A helical minibinder against Sphingomonas FliJ

A tryptophan sits amid a largely helical site on the flagellar protein FliJ from an unclassified Sphingomonas, with leucines, phenylalanines and charged residues around it. The binder facing it is a 93-residue miniprotein. All structures and binding outcomes here are computed, and none rests on a measured affinity.

Target sequence: MTRHASSALIRIEELRLMQRVVAQVAAVEAAAHETYTLAALDRAISQRDGTLEQWHQQLSGSVFSPEISTGFAAAFQRSDERVVLAGDTATAATAERQACDQAWRQSDAHCRQAGSLLAESRRYEARARDEKAMETAADRISLSWRRR

Starting binder: MKKEEKEKLEEKLRELFMKVADLLFKVIRKLLKGDDDWEKPFKKAFPLFIEFMEALPKLEGSEEGEEILENLGELFKIVKKKYERFEKKKKKK

This is the structural model for those sequences.
């Protein structure tokens, strides 16, 4: 292989390393987003469960008010809808994090492949230089003999 | 209807309401958690609700009785909705 071939492989390795950094950043950001959405889901569940408890306590009190009870029913329904939405959001975030992790693993494999190709090219070039140096030395010895 | 009889029936309706409501909240909590044991409080609530429905017409034009029924309706609607979700989660993919 020639010096130009190793230079091209250096550029390829540099590209793969940049692609891996981009994939790594995306994976880290997706993981942080997933953590945020799971925490939001937990808060929504706690709020819904709290609304249900408040409604139950209102109905169990010594003074019953149907008008106040209707308000709690509506509040429970809204909080339950928020739990469903938060659950959907968390599910999507988990799927995105998994896709980013896969892309990162693929980019890492591409970096290893590029590094191996470059290492192989450099070994080939080193062997070719050593073989040429041995040939040059032999030629000089042969030429020296003939002039005598 | 005599005043005394009406007052006794209203108190009975309120007692039945509180018993049924308490049991329906237990059913709702169990369904939200995916607990299979939701049927026990539901079975206890049903005969009490029937007793309530039999007593309510005896109070002609009772606004409190009708308001209580509306609130029980809201609780049953929630139970029905969560039961349907609970059953869907139990079915295989």
């Amino acid at each position: 292989m020639t010096r130009h071939a190793s230079s091209a492989l250096i550029r390829i390795e540099e590209l793969r390393l940049m692609q891996r950094v981009v994939a790594q950043v995306a994976a880290v950001e997706a993981a942080a987003h997933e953590t945020y959405t799971l925490a939001a889901l937990d808060r929504a569940i706690s709020q819904r469960d709290g609304t249900l408890e408040q409604w139950h306590q209102q109905l169990s009190g010594s003074v019953f008010s149907p008008e106040i009870s209707t308000g709690f029913a509506a509040a429970f329904q809204r909080s339950d809808e928020r739990v469903v939405l938060a659950g959907d959001t968390a599910t999507a975030a988990t799927a995105e994090r998994q896709a980013c992790d896969q892309a990162w693993r693929q980019s890492d494999a591409h970096c290893r492949q590029a590094g191996s190709l470059l290492a192989e090219s450099r070994r080939y070039e080193a062997r070719a230089r050593d073989e040429k140096a041995m040939e040059t030395a032999a030629d000089r010895i042969s030429l020296s003999w003939r002039r005598r | 209807m005599k005043k005394e009889e009406k007052e006794k029936l209203e108190e009975k309706l309120r007692e039945l309401f509180m018993k049924v409501a308490d049991l329906l909240f237990k059913v709702i909590r169990k369904l939200l958690k995916g607990d299979d044991d939701w049927e026990k409080p539901f079975k206890k609530a049903f005969p009490l609700f029937i007793e309530f429905m039999e007593a309510l017409p005896k109070l002609e034009g009772s606004e409190e009785g009708e308001e209580i029924l509306e609130n029980l309706g809201e609780l049953f609607k929630i139970v029905k909705k969560k039961y349907e979700r609970f059953e869907k989660k139990k079915k295989k993919k």

Binder helix 1 lays F17, M18, F25, I28 and L32 along the target, with F25 against target L52, W55, H56 and L59. Binder D22 and R29 hydrogen-bond to target H56, and R29 pairs with target E53. Binder helix 3 runs from the target's loop residue F64 past W55 to D80. Each candidate is compared with the reference, the best design so far, and every swap is in the binder.

N71M/K82H is predicted to bind far more tightly. On helix 3, N71 touched target F64 and hydrogen-bonded to S69; methionine instead rests against S69, putting a flexible nonpolar chain beside a hydrophobic patch. H82 gives up the lysine's salt bridge to target D80 and only grazes F76 and D80, but binder K81 and R85 take over the pairing, with R85 also nearing the like-charged target R48. The credit cannot be divided, and both swaps enter the reference.

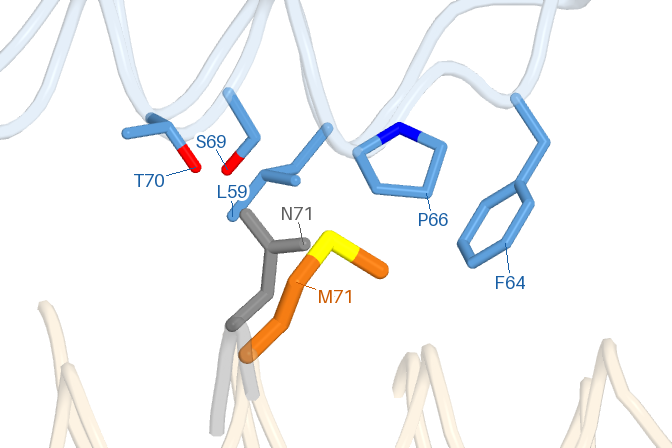
N71M near target L59, F64, P66 and S69, with the old side chain gray, the new one orange and target residues blue. In every panel, a dashed line is a polar contact in that particular model; the text follows the consensus of the predictions, so the two can differ.

E64W is predicted to be harmless, with no real gain. The helix 3 glutamate hardly reached target F64, whereas tryptophan lies against it. Added aromatic contact is apparently not enough here, and the reference stands.

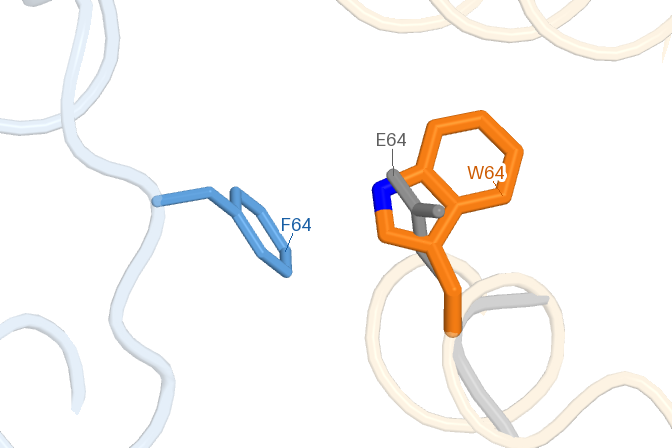
E64W beside target F64.

D22Y/H82N is a much poorer predicted binder, with no reliable placement on the target. D22 hydrogen-bonded to target H56, while H82 made only glancing contact with F76 and D80. Replacing a short hydrogen-bond acceptor with a bulky ring is a plausible cause, though neither swap is tested alone.

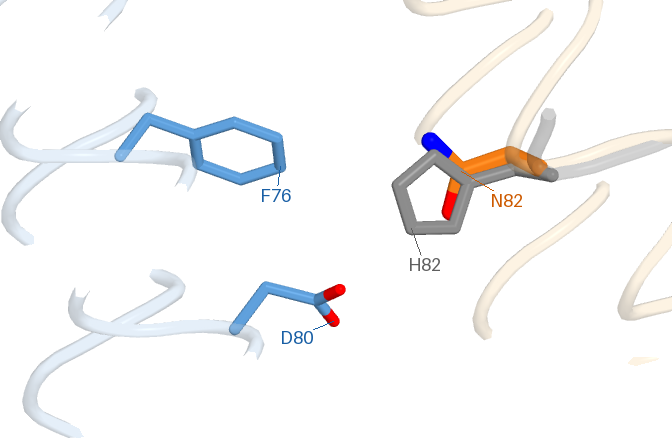
H82N near target F76 and D80, overlaid on the earlier design's pose.

R29L/L32H/E67L is predicted to be severely damaging, and its bound arrangement is uncertain. Leucine cannot reproduce the bonds from R29 to target E53 and H56. Histidine puts a polar ring where L32 met target R48 and F76, and E67 had leaned on target P66. Any of these changes could contribute.

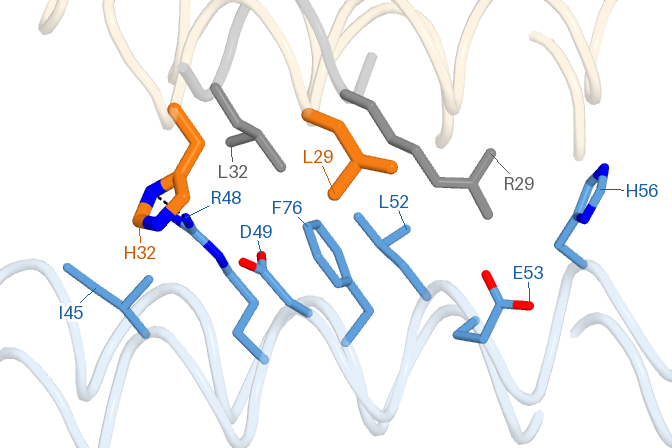
L32H and R29L among target R48, L52, E53, H56 and F76.

I28M/R29Y/E64N is predicted to impair binding greatly, leaving no dependable model of the complex. I28 lay against target L52, and E64 only brushed target F64. Tyrosine at 29, like leucine, lacks the charge to pair with target E53, which suggests, without proving, that the arginine matters.

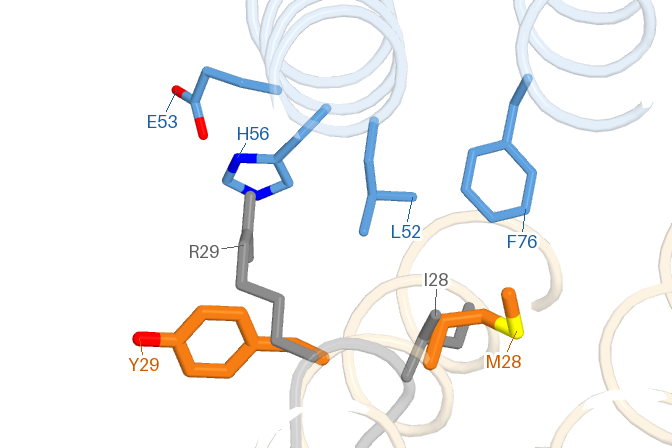
R29Y and I28M near target L52, E53, H56 and F76.

E64M is predicted to be helpful. Methionine settles against target F64, which glutamate scarcely reached, while binder E70 gains contact with target P66 and binder E74 hydrogen-bonds to target T70. Tryptophan also reached F64 without benefit, so the advantage may lie in how a slender chain lets this stretch of helix 3 seat itself. The swap is carried forward.

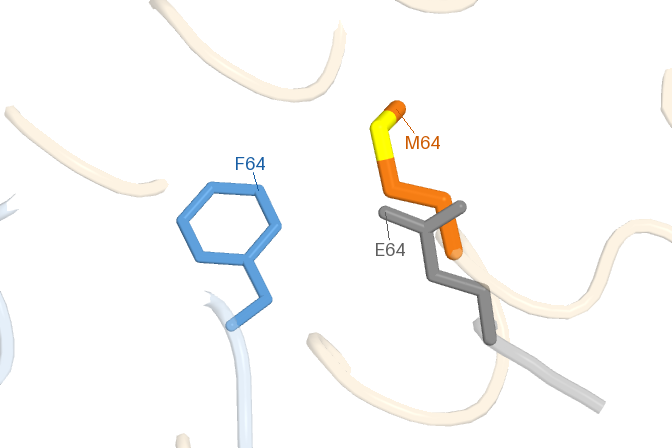
E64M beside target F64.

R14M/E70M is predicted to bind more weakly. Position 14 on helix 1 touches target F64 as either residue, but M70 does not keep the glutamate's contact with target P66. Binder M18, M64 and M71 also lose contacts with target S60, F64 and P66, respectively. The more hydrophobic pair appears to loosen the fit around the loop.

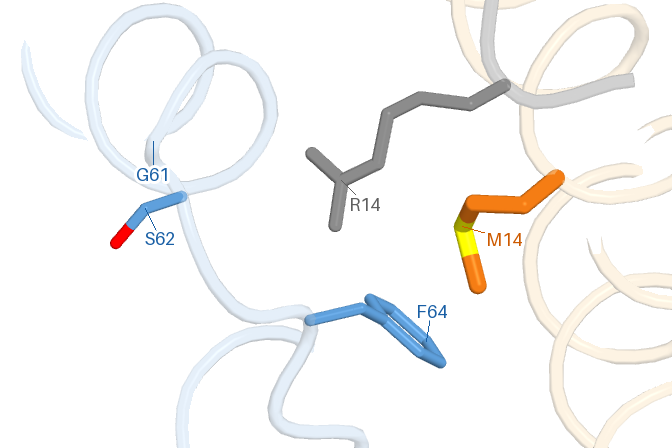
R14M near target G61, S62 and F64.

F17Y/M71S is a poorer predicted binder. Tyrosine keeps the phenylalanine's contact with target L59 but loses F64. In the reference M71 spans target L59, F64, P66 and S69, whereas serine just skims S69, and binder E70 and E74 let go of target P66 and T70. A hydroxyl on one side and a shortened chain on the other probably leave this nonpolar patch poorly covered.

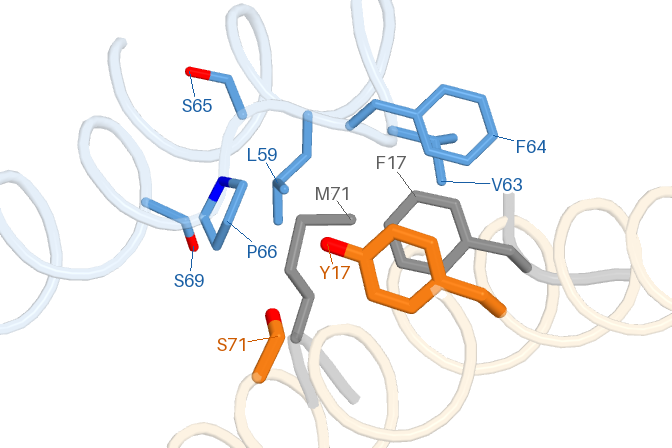
M71S and F17Y around target L59, F64, P66 and S69.

M64I/I68M is predicted to be tolerated, leaving binding about level. Both helix 3 positions still meet target F64, and I64 also reaches P66. Binder M71 trades target P66 for W55, while E70 loses its contact and E74 its hydrogen bond. The loop seems to accept either arrangement of nonpolar chains, and the reference is unchanged.

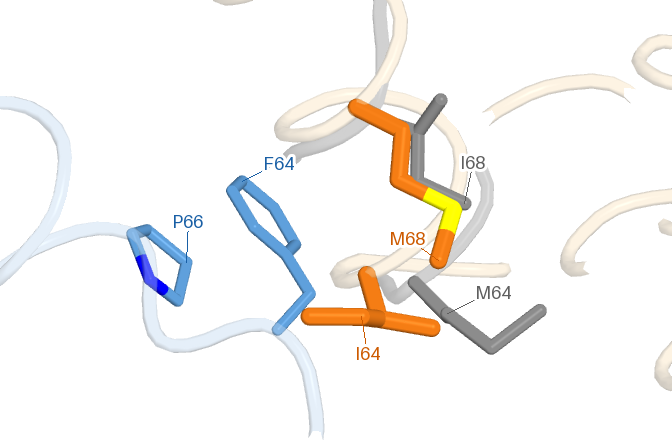
M64I and I68M near target F64 and P66, with the old binder overlaid on the new pose.

E74K is likewise predicted to be harmless. The glutamate hydrogen-bonded to target T70 and touched A73; lysine only grazes T70. Several binder contacts with target F64 and P66 lapse, while binder R29 gains contact with target H56. The bond to T70 looks dispensable, but the swap is not kept.

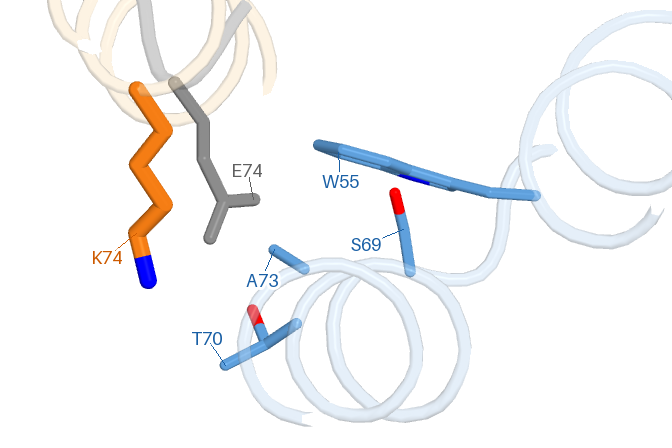
E74K near target W55, T70 and A73.

F25A/I28F is predicted to bind far more weakly, and no trustworthy pose emerges. Alanine removes the ring that covered target L52, W55, H56 and L59. A phenylalanine one turn along helix 1, where I28 met target L52, does not compensate and may itself crowd the interface.

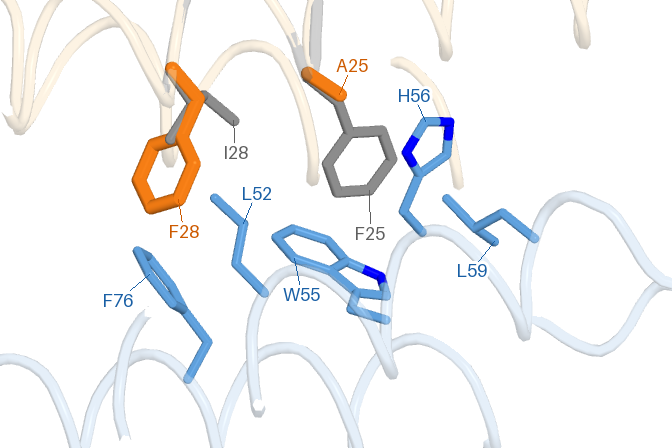
F25A and I28F near target L52, W55, H56 and L59, overlaid on the earlier design's pose.

M18G/H82Q/R85P is predicted to be very harmful, with the binder's position left unresolved. In the reference, M18 touches target S60, H82 touches F76, and R85 pairs with D80. Beyond removing side-chain contacts, glycine and proline both tend to destabilize helices, so the fold itself may suffer.

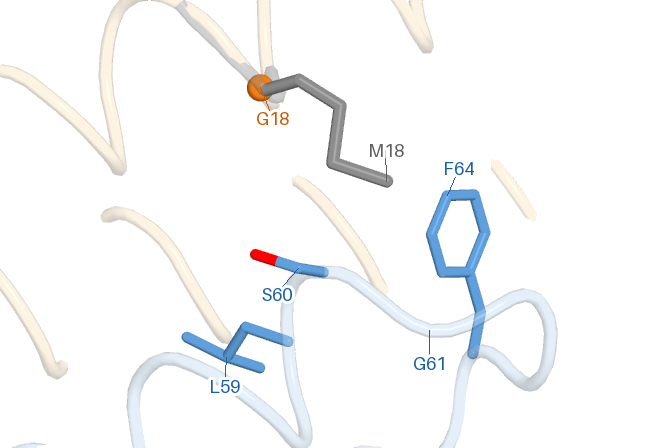
M18G near target L59, S60 and F64, overlaid on the earlier design's pose.

R14N/M18G/L32Q is another far poorer predicted binder that cannot be placed with confidence. The swaps alter helix 1 where it met target F64, S60, and the R48 and F76 pair, respectively. Glycine again threatens the helix, and glutamine, like histidine earlier, makes position 32 polar. Their separate effects are unknown.

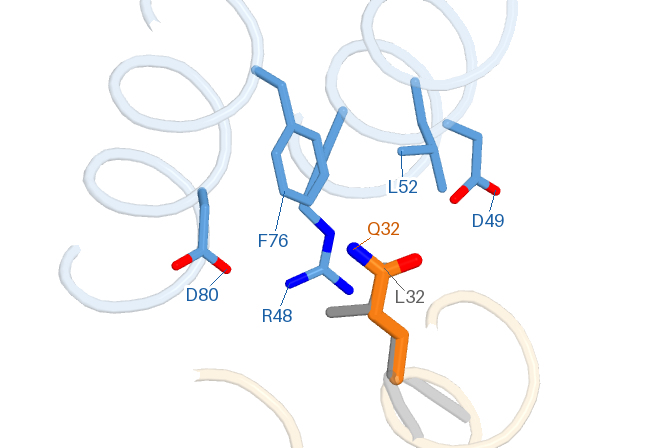
L32Q near target R48, L52 and F76, overlaid on the earlier design's pose.

I68K/E74T/K92A is predicted to improve binding. Lysine keeps the isoleucine's contact with target F64, presumably through its hydrocarbon stem. Threonine drops the bond to target T70 and only brushes A73, and position 92 has no lasting target contact in either form. Binder M64 gains target P66 and M71 shifts from P66 to W55, while binder E70 and I78 lose P66 and Q77. These contacts do not clearly explain the gain. All three swaps join the reference.

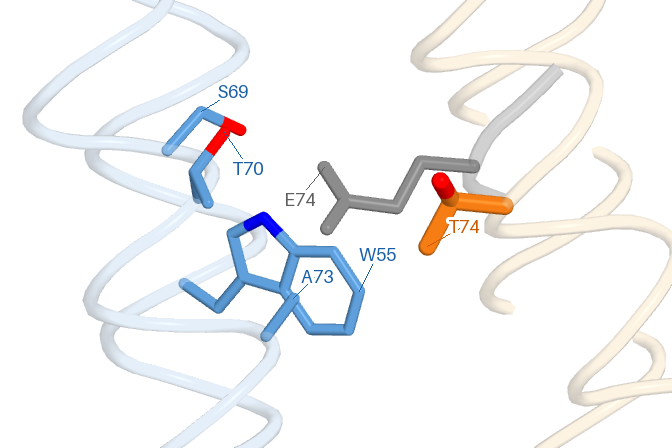
E74T near target W55, T70 and A73.

M64W/L75Y is predicted to impair binding severely. Tryptophan fails to hold the methionine's contacts with target F64 and P66. Tyrosine touches target W55 as L75 did, but binder M71 loses W55 and M18 loses target S60. Because tryptophan at 64 was tolerated earlier, crowding by Y75 is a reasonable suspect, although the surrounding sequence has also changed.

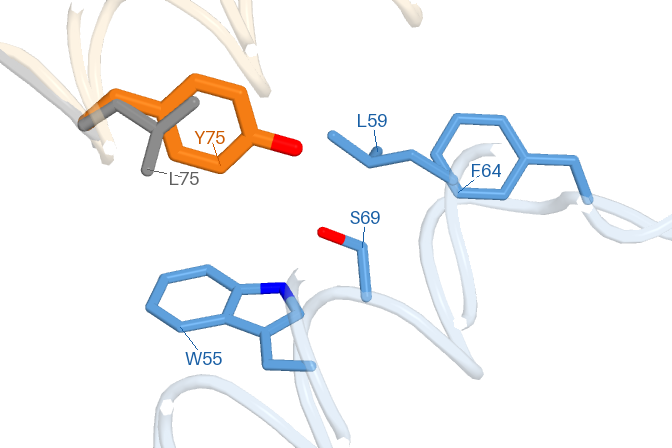
L75Y near target W55, L59, F64 and S69.

I78A/R85M is predicted to be damaging. On helix 3, alanine keeps contact with target W55 but no longer reaches F76. Methionine removes the charge repulsion with target R48 but also the salt bridge to D80, merely skimming D80 and V84. Binder I28 and H82 pick up target F76 and T74 picks up W55, yet binder F17 and M64 lose the F64 loop, suggesting an unfavorable shift of the whole binder.

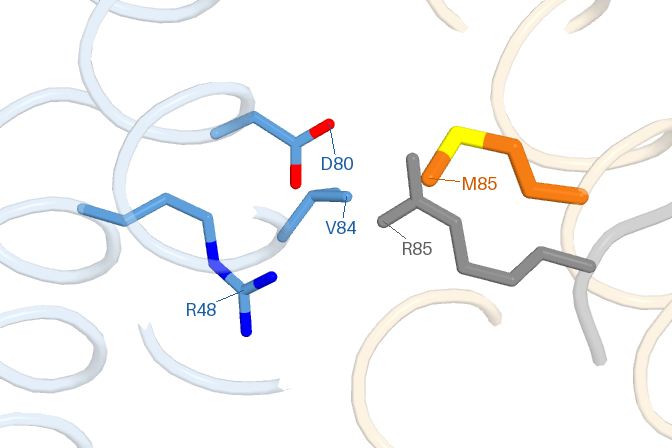
R85M near target R48, D80 and V84.

M64D/L75M is predicted to be tolerated, with little net change. Aspartate still touches target F64, though not P66; M75 maintains contact with target W55, and binder I78 regains Q77. In this setting, position 64 evidently need not be hydrophobic. The reference stays.

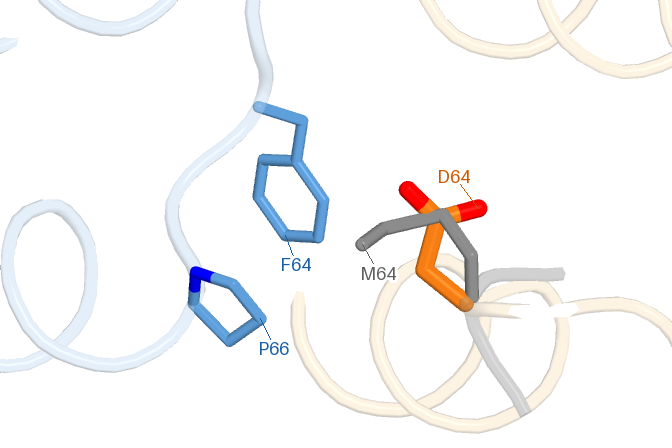
M64D beside target F64 and P66.

The best design carries E64M/I68K/N71M/E74T/K82H/K92A. It is predicted to bind far more tightly than the start, and its interface is modelled with confidence.

Final binder: MKKEEKEKLEEKLRELFMKVADLLFKVIRKLLKGDDDWEKPFKKAFPLFIEFMEALPKLEGSEMGEEKLEMLGTLFKIVKKHYERFEKKKKAK

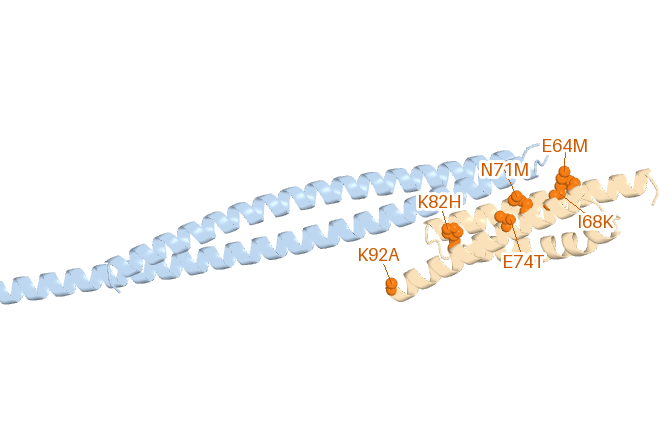
The final complex, with the target pale blue, the binder pale orange and side chains that differ from the start as orange spheres.

The predictions favor a nonpolar core over target L52, W55, L59, F64 and F76. Binder helix 1 supplies phenylalanines at 17 and 25 and aliphatic chains at 18, 28 and 32. Helix 3 supplies methionine at 71, leucine or methionine at 75, and isoleucine at 78. Around this core, they favor keeping binder D22 and R29 against target H56 and E53, and positive charges at binder 81 and 85 beside target D80. Binder positions 64, 68 and 74 are more permissive, although methionine at 64 gives the only predicted gain traced to a single swap.

Most cautions come from combined swaps and so remain inferences. The predictions disfavor shrinking binder 25, 71 or 78, making 32 polar, removing the charge at 22, 29 or 85, placing bulky rings at 28 or 75, and putting glycine or proline into the contacting helices.